# Design review: side-chain swaps in a minibinder against a repressor

Target repressor: MKERILQFIENKQITKSKFYSVTGLSNGILDKKSGLTMDTVEKIYSKYPEINLEWLLTGKGEMLKPRVEDIKNMSKEEQIKELKQIASGEFFKKSNIVPFYENVATIGGTQLSADLSPVTAPTAYIDLGSMFPSANAAIRHFGESMREYPNGCILAIKKLNHLKSIIWGQNYVVETDEIRVTKKLQTCKDDKNCIMAYSTNLDTHPNGQPIHEPFPIAKEDIRNLFQVVGHIVQEQNSAPIIFRLPDGEVEWIN

Starting binder: SEFLDFPALLMALMVNENVDELEEKFRKQNVPEEERKLQRRAVKQYRKRQERKAARFMRVIRSQL

Predicted complex (target, then binder):
Amino acid sequence: MKERILQFIENKQITKSKFYSVTGLSNGILDKKSGLTMDTVEKIYSKYPEINLEWLLTGKGEMLKPRVEDIKNMSKEEQIKELKQIASGEFFKKSNIVPFYENVATIGGTQLSADLSPVTAPTAYIDLGSMFPSANAAIRHFGESMREYPNGCILAIKKLNHLKSIIWGQNYVVETDEIRVTKKLQTCKDDKNCIMAYSTNLDTHPNGQPIHEPFPIAKEDIRNLFQVVGHIVQEQNSAPIIFRLPDGEVEWIN
Amino acid sequence: SEFLDFPALLMALMVNENVDELEEKFRKQNVPEEERKLQRRAVKQYRKRQERKAARFMRVIRSQL
Repeated sequence: MKERILQFIENKQITKSKFYSVTGLSNGILDKKSGLTMDTVEKIYSKYPEINLEWLLTGKGEMLKPRVEDIKNMSKEEQIKELKQIASGEFFKKSNIVPFYENVATIGGTQLSADLSPVTAPTAYIDLGSMFPSANAAIRHFGESMREYPNGCILAIKKLNHLKSIIWGQNYVVETDEIRVTKKLQTCKDDKNCIMAYSTNLDTHPNGQPIHEPFPIAKEDIRNLFQVVGHIVQEQNSAPIIFRLPDGEVEWIN
Repeated sequence: SEFLDFPALLMALMVNENVDELEEKFRKQNVPEEERKLQRRAVKQYRKRQERKAARFMRVIRSQL
């Protein structure tokens, strides 16, 4: 494998130093007798995706992936296979289309209890891509109580069917008739009929009291519970794909 | 050219396969009729987006010929 990496570097007409800098590999790793790891292969491939991995790992085949002009000379069956592989890898990336609950009230009231119900219609659908394969819904997060989740970000969430599925110390969206909150959940030692909701923003008032105090939630009051499996923050150069209702239909391009 | 026509047909088949997969995912869900109407609309929009990806792929293929 190291000899094939050196052949690739020569083919690219770059130095070993440049190669280490681009890939983030340790200087001199190719000169050592120790073997390379799959982490090394991943670092190389992330920066040089034109490498044929079968060739790199086994020595079989060509150093580089086929180019389109090379495909013209293949049989029709081979052309189908190669074009599908290129299209799947570059143009038809994995999708995960889930309901998106965008219009969420953050203040107590009866309207909050209906928005995340399994029978309540979502306002939109969102493509979470391949980053969150376990997510089956998304919701907009508001507030400053969680350090991990900026105000207005999108939470990728998975509905839990049973309270016994809670992994204590992890983050959940909890919905009752009065509230919908994103919190770290813990057991309530003082009352078995409750769970404890903690904020990860530990900021305090001048007197030292937490701005976001933990509080108990009665298990019987919980209408819906969702595990947070990730989040999406919109930067100026990126946006998620959202499928909205007819009058508010928005297609994000780019 | 026969080569250019073939990739276009392949892209149409891939779009249909991806849309059929989404429809099957939605069909398996037990949801109220109002939500099914939203799902059908989401499928139509998903198809349009898949078709745009296919068109982008075809522009790339044609530019290399």

The site combined a helical stretch of the target, bearing L83, A87 and F91, with loop residue F92 and strand residues I97 and Y125. The 65-residue binder laid two helices across this largely nonpolar surface. Its first helix presented F3, F6, L10, M11 and M14, and its second added Y46, F57 and I61.

All structures and binding outcomes described here were computed, and none was measured. Each candidate carried one swap in the binder and was compared with its parent, the best design up to that point.

## P32L

The P32L form of the binder was predicted to grip the target far less tightly. P32 sat in the loop between the binder's helices without a steady target contact, and the leucine candidate had no reliable pose. Lost contacts did not explain the result, though a large hydrophobic side chain may have suited the turn poorly.

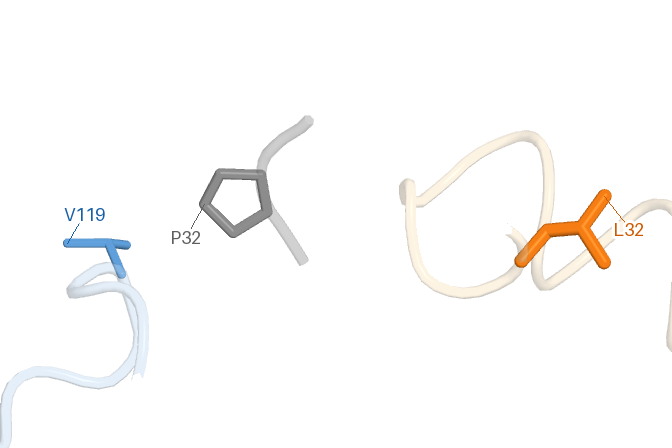
P32L laid onto the parent's pose near target V119, with the old side chain gray, the new one orange and the target blue. These views use one predicted model apiece and draw its polar contacts as dashes; the text goes by what most predictions agree on, which may be fewer bonds.

## L10G

For L10G, the prediction was much weaker binding. L10, on the binder's first helix, had rested against target L83 and K84, and with glycine the binder could not be placed with confidence. Glycine offers no side chain for packing and tends to destabilize helices, so either effect could have contributed.

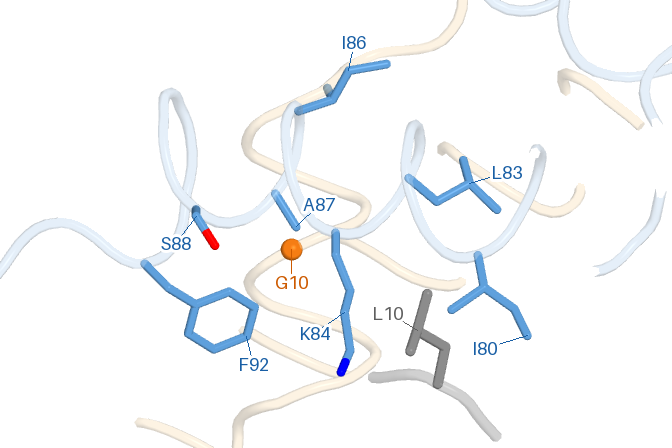
L10G laid onto the parent's pose, with target residues including I80, L83, K84 and A87.

## K25Y

After K25Y, the binder was expected to bind far more loosely. The first-helix lysine had hydrogen-bonded to target N96 and the backbone of I97, whereas the tyrosine candidate found no convincing pose. A rigid ring may have fitted poorly beside the target strand, but this swap alone could not separate added bulk from lost bonds.

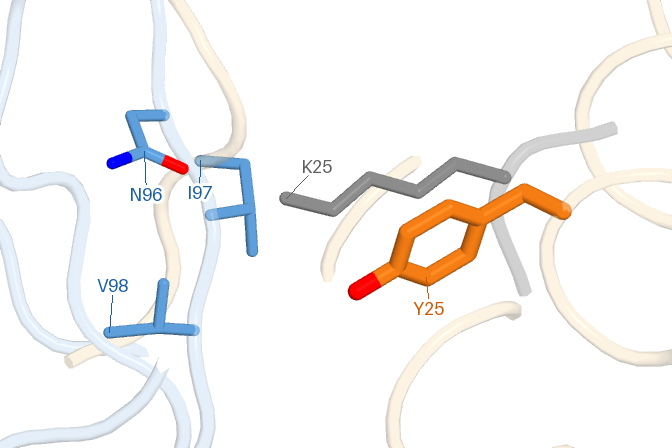
K25Y overlaid on the parent's pose beside target N96, I97 and V98.

## E35I

Modelling E35I suggested much poorer binding. E35, early in the binder's second helix, had lain against target P122, and no dependable complex emerged with isoleucine. A nonpolar, beta-branched residue may have supported the start of this helix less well than glutamate.

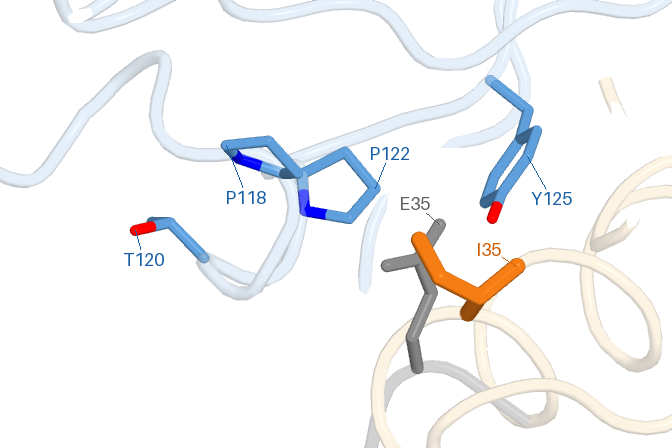
E35I laid onto the parent's pose near target P118, T120, P122 and Y125.

## A54M

The A54M candidate had a far weaker predicted grip. A54, on the binder's second helix, had only grazed target F92, and methionine left the pose uncertain. Several other binder side chains already surrounded F92, so there may have been little room for a longer one.

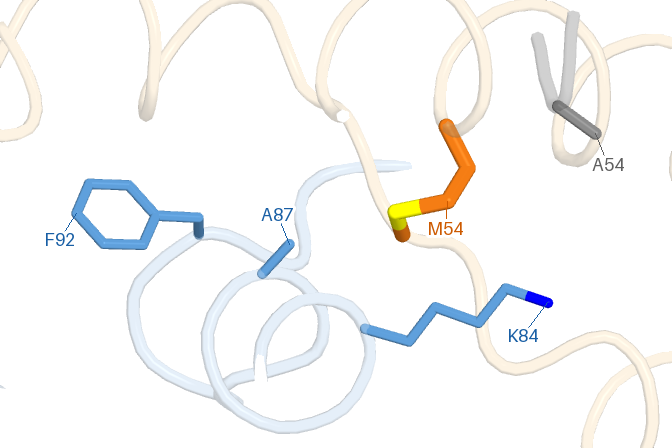
A54M with target K84, A87 and F92.

## L22K

With L22K, computed binding worsened sharply. The first-helix leucine had made hydrophobic contact with target I97, and the lysine candidate had no well-defined placement. A charged group was probably a poor replacement against that nonpolar side chain.

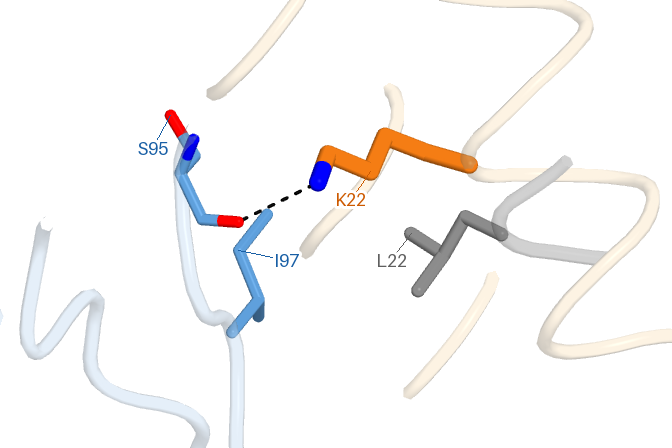
L22K with target S95 and I97.

## K25W

After K25W, the binder was predicted to hold on much more loosely. Tryptophan removed the lysine that had bonded to target N96 and the I97 backbone, and no trustworthy pose resulted. Together with the tyrosine result, this suggested that large aromatics fitted badly at this first-helix position.

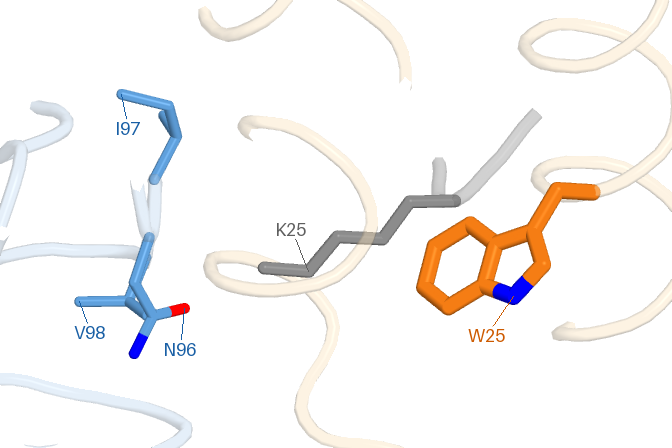
K25W overlaid on the parent's pose beside target N96, I97 and V98.

## R56Y

The calculation for R56Y pointed to poorer binding. R56, on the binder's second helix, had leaned on target F91. Tyrosine could in principle have paired with that ring, but the candidate's pose was unresolved. Arginine's flexibility may have let it settle against F91 more easily.

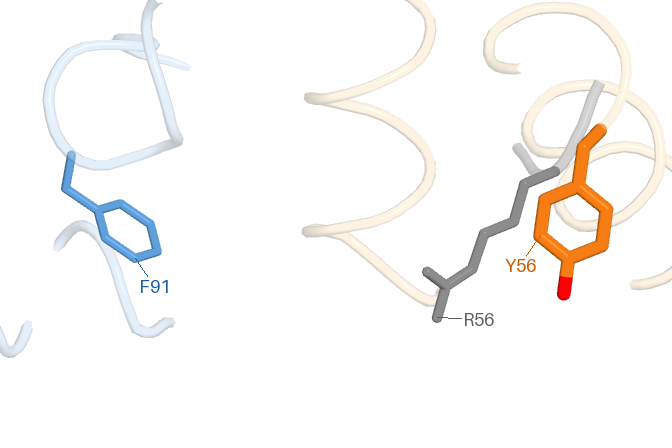
R56Y with target F91.

## P32S

The P32S form was predicted to grip the target more tightly. Neither proline nor serine made a steady target contact from this loop position, so contacts did not explain the gain. A small polar residue may have eased the turn between the helices in a way that leucine could not. P32S was carried forward as the new parent.

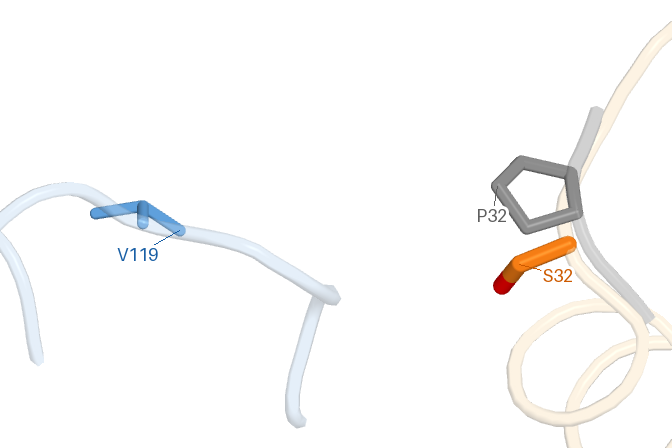
P32S with target V119.

## K53N

For K53N, the computed consequence was improved binding. In the parent, K53 on the second helix had packed against target F91 and F92. Asparagine kept both contacts and added a hydrogen bond to the F91 backbone, while binder R49 gained a salt bridge to target D127. The short amide probably suited the distance to that backbone, although the salt bridge may also have helped. K53N joined P32S in the parent.

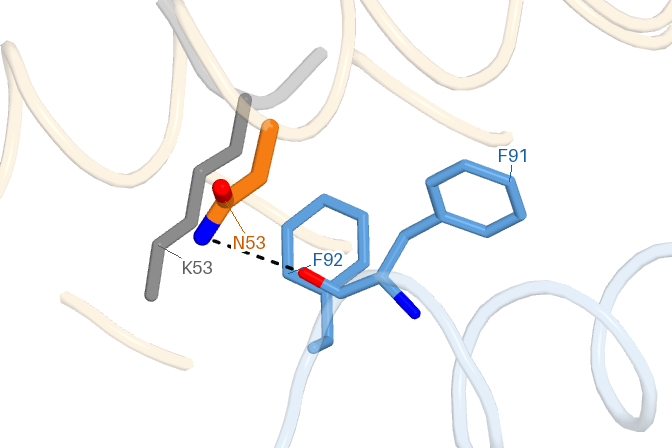
K53N with target F91 and F92.

## R41W

After R41W, much looser binding was expected. R41, on the binder's second helix, had touched target L245 in this parent, and the tryptophan candidate could not be positioned reliably. Despite that hydrophobic neighbour, the broad indole may have been too bulky, or the positive charge may have mattered.

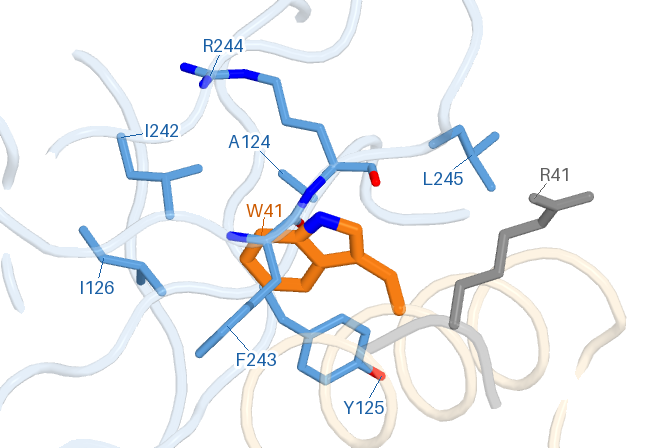
R41W laid onto the parent's pose, with target residues including Y125, F243, R244 and L245.

## Q45M

Modelling Q45M indicated far poorer binding. The second-helix glutamine had sat against target F243, and methionine gave no credible pose. The contacts offered no clear explanation, since methionine usually suits an aromatic neighbour.

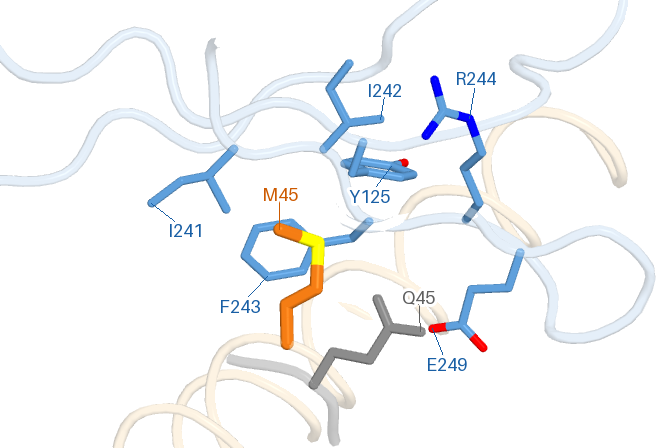
Q45M laid onto the parent's pose, with target residues including Y125, I242 and F243.

## N18Y

The N18Y form gripped the target less tightly in the prediction. N18, on the binder's first helix, had only brushed target F92. Tyrosine packed against target S95 and I97 and hydrogen-bonded to the I97 backbone, but the pose shifted.

Binder L38 then reached target R244, and binder R41 bonded to the R244 backbone and formed a salt bridge with target E249. Meanwhile binder M11 lost target A87, and binder N53 lost target F92. The new contacts apparently did not repay the disturbance to the original packing.

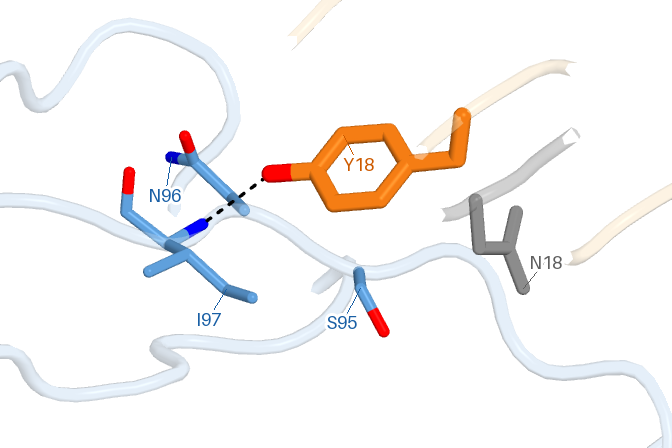
N18Y near target S95, N96 and I97, with the parent laid onto the new pose.

## R52N

With R52N, predicted binding held about level. Neither side chain kept a steady contact with the target from this second-helix position, which was consistent with the indifference to length and charge. The parent kept R52.

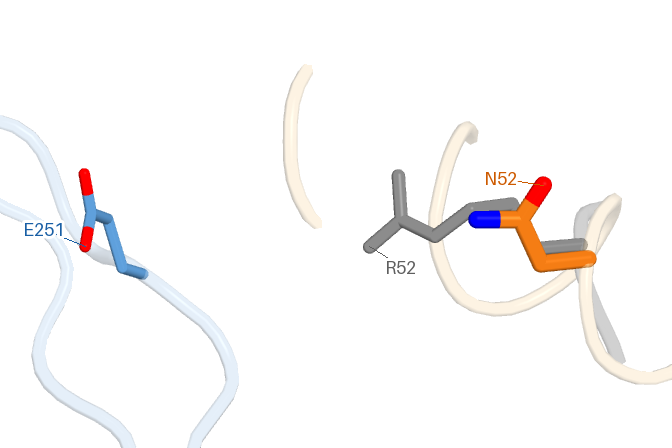
R52N with target E251.

## P7V

After P7V, the binder was expected to bind more tightly. P7, in its first helix, had packed against target L83. Valine only skimmed that residue, and binder R41 lost its contact with target L245, so added packing did not account for the gain. Replacing proline restored a backbone hydrogen-bond donor, which may have steadied the helix. P7V was carried forward with P32S and K53N.

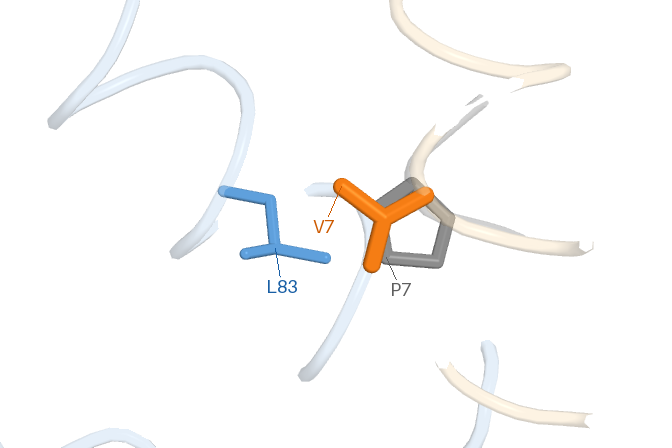
P7V with target L83.

## K25A

The calculation for K25A suggested essentially unchanged binding. Alanine gave up the lysine's hydrogen bonds to target N96 and the I97 backbone and made no lasting contact of its own. Those bonds therefore seemed dispensable, and the earlier losses with tyrosine and tryptophan more likely reflected bulk. The parent retained K25.

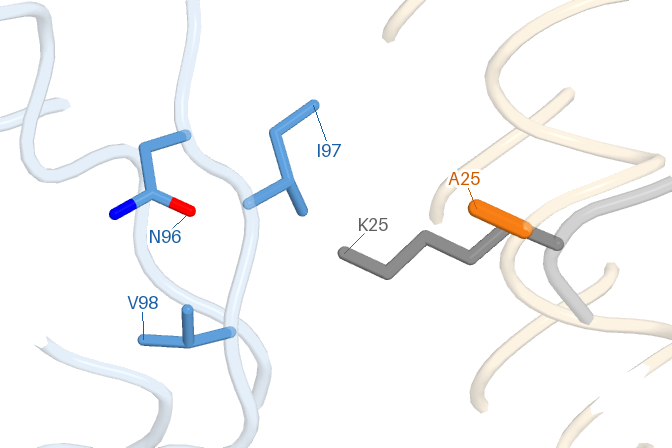
K25A with target N96, I97 and V98.

## R41K

The R41K form was predicted to grip about as tightly as the parent. Binder R41 by now lay against target P246, while lysine made no steady contact, so that packing appeared to add little. Set beside R41W, this suggested that a flexible, charged residue suited the position better than a large ring. The swap was not adopted.

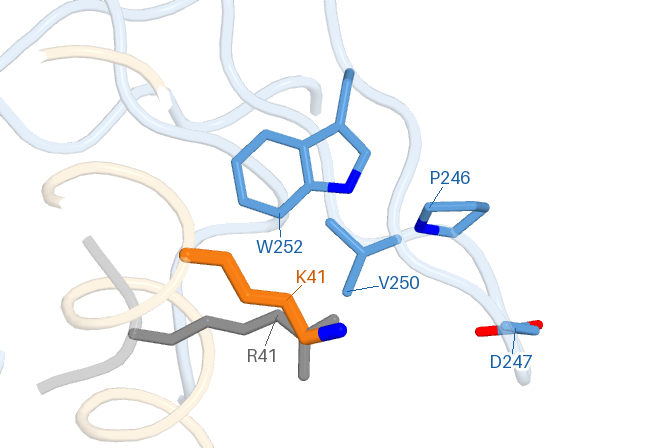
R41K with target P246, D247, V250 and W252.

## L10D

For L10D, modelled binding worsened. The first-helix leucine had packed against target I80, L83 and K84, whereas aspartate scarcely reached I80. Binder F3, F6 and M14 lost contacts with target K72, I80 and A87, respectively, while binder F3, M11 and A54 gained ones with target I80, K84 and F92. Aspartate formed no salt bridge with target K84. As with glycine, the loss of a sizeable nonpolar side chain was the likely cost, and L10 stayed.

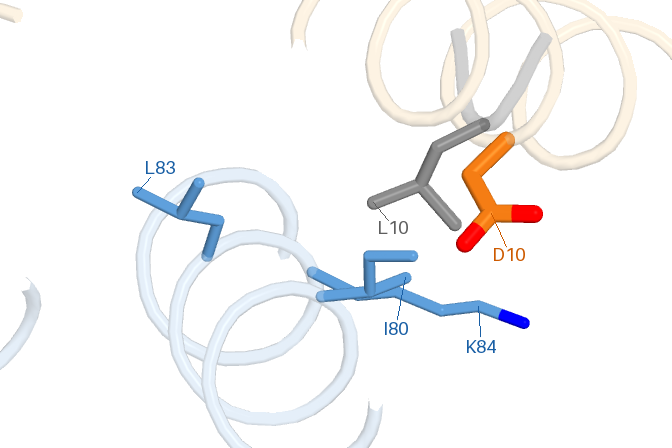
L10D with target I80, L83 and K84.

## The design carrying P7V, P32S and K53N

The best design combined these three swaps. It was predicted to bind far better than the starting binder, and its interface was modelled with confidence.

Final binder: SEFLDFVALLMALMVNENVDELEEKFRKQNVSEEERKLQRRAVKQYRKRQERNAARFMRVIRSQL

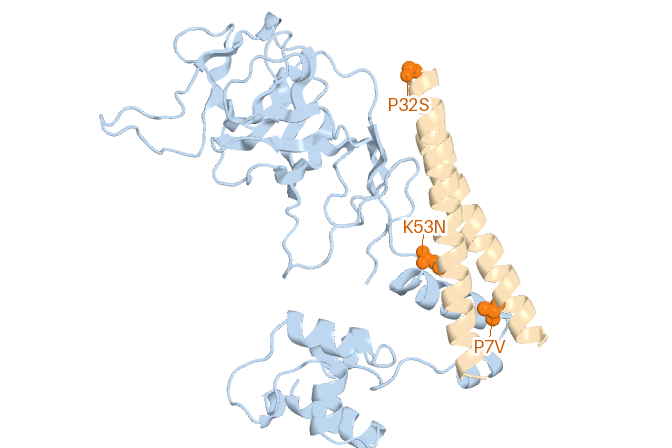
The final complex, with the target pale blue, the binder pale orange and the P7V, P32S and K53N side chains as orange spheres.

## What this target wants from a binder

The predictions favored hydrophobic coverage of target I80, L83, A87, F91, F92 and I97. The clearest case was leucine at binder position 10, followed by leucine at 22. Binder F3, F6, M11, M14, V15, Y46 and F57 extended the packing, and binder F26 and L38 covered target Y125, although none of these was swapped.

Around target F91 and F92, the favored binder residues were a short amide at 53 that could bond to the backbone, a small alanine at 54 and a flexible arginine at 56. Binder R49 paired with target D127, and polar E35 and Q45 each fared much better than the one nonpolar replacement tried. Valine at 7 and serine at 32 were preferred to proline, possibly through effects on the binder's own backbone.

Binder positions 25, 41 and 52 tolerated alanine, lysine and asparagine, respectively. The predictions argued against aromatics at 18, 25, 41 and 56, leucine at 32, methionine at 54, glycine or aspartate at 10, and lysine at 22. They favored preserving the existing fit around target A87 and F92 over adding contacts that shifted the pose.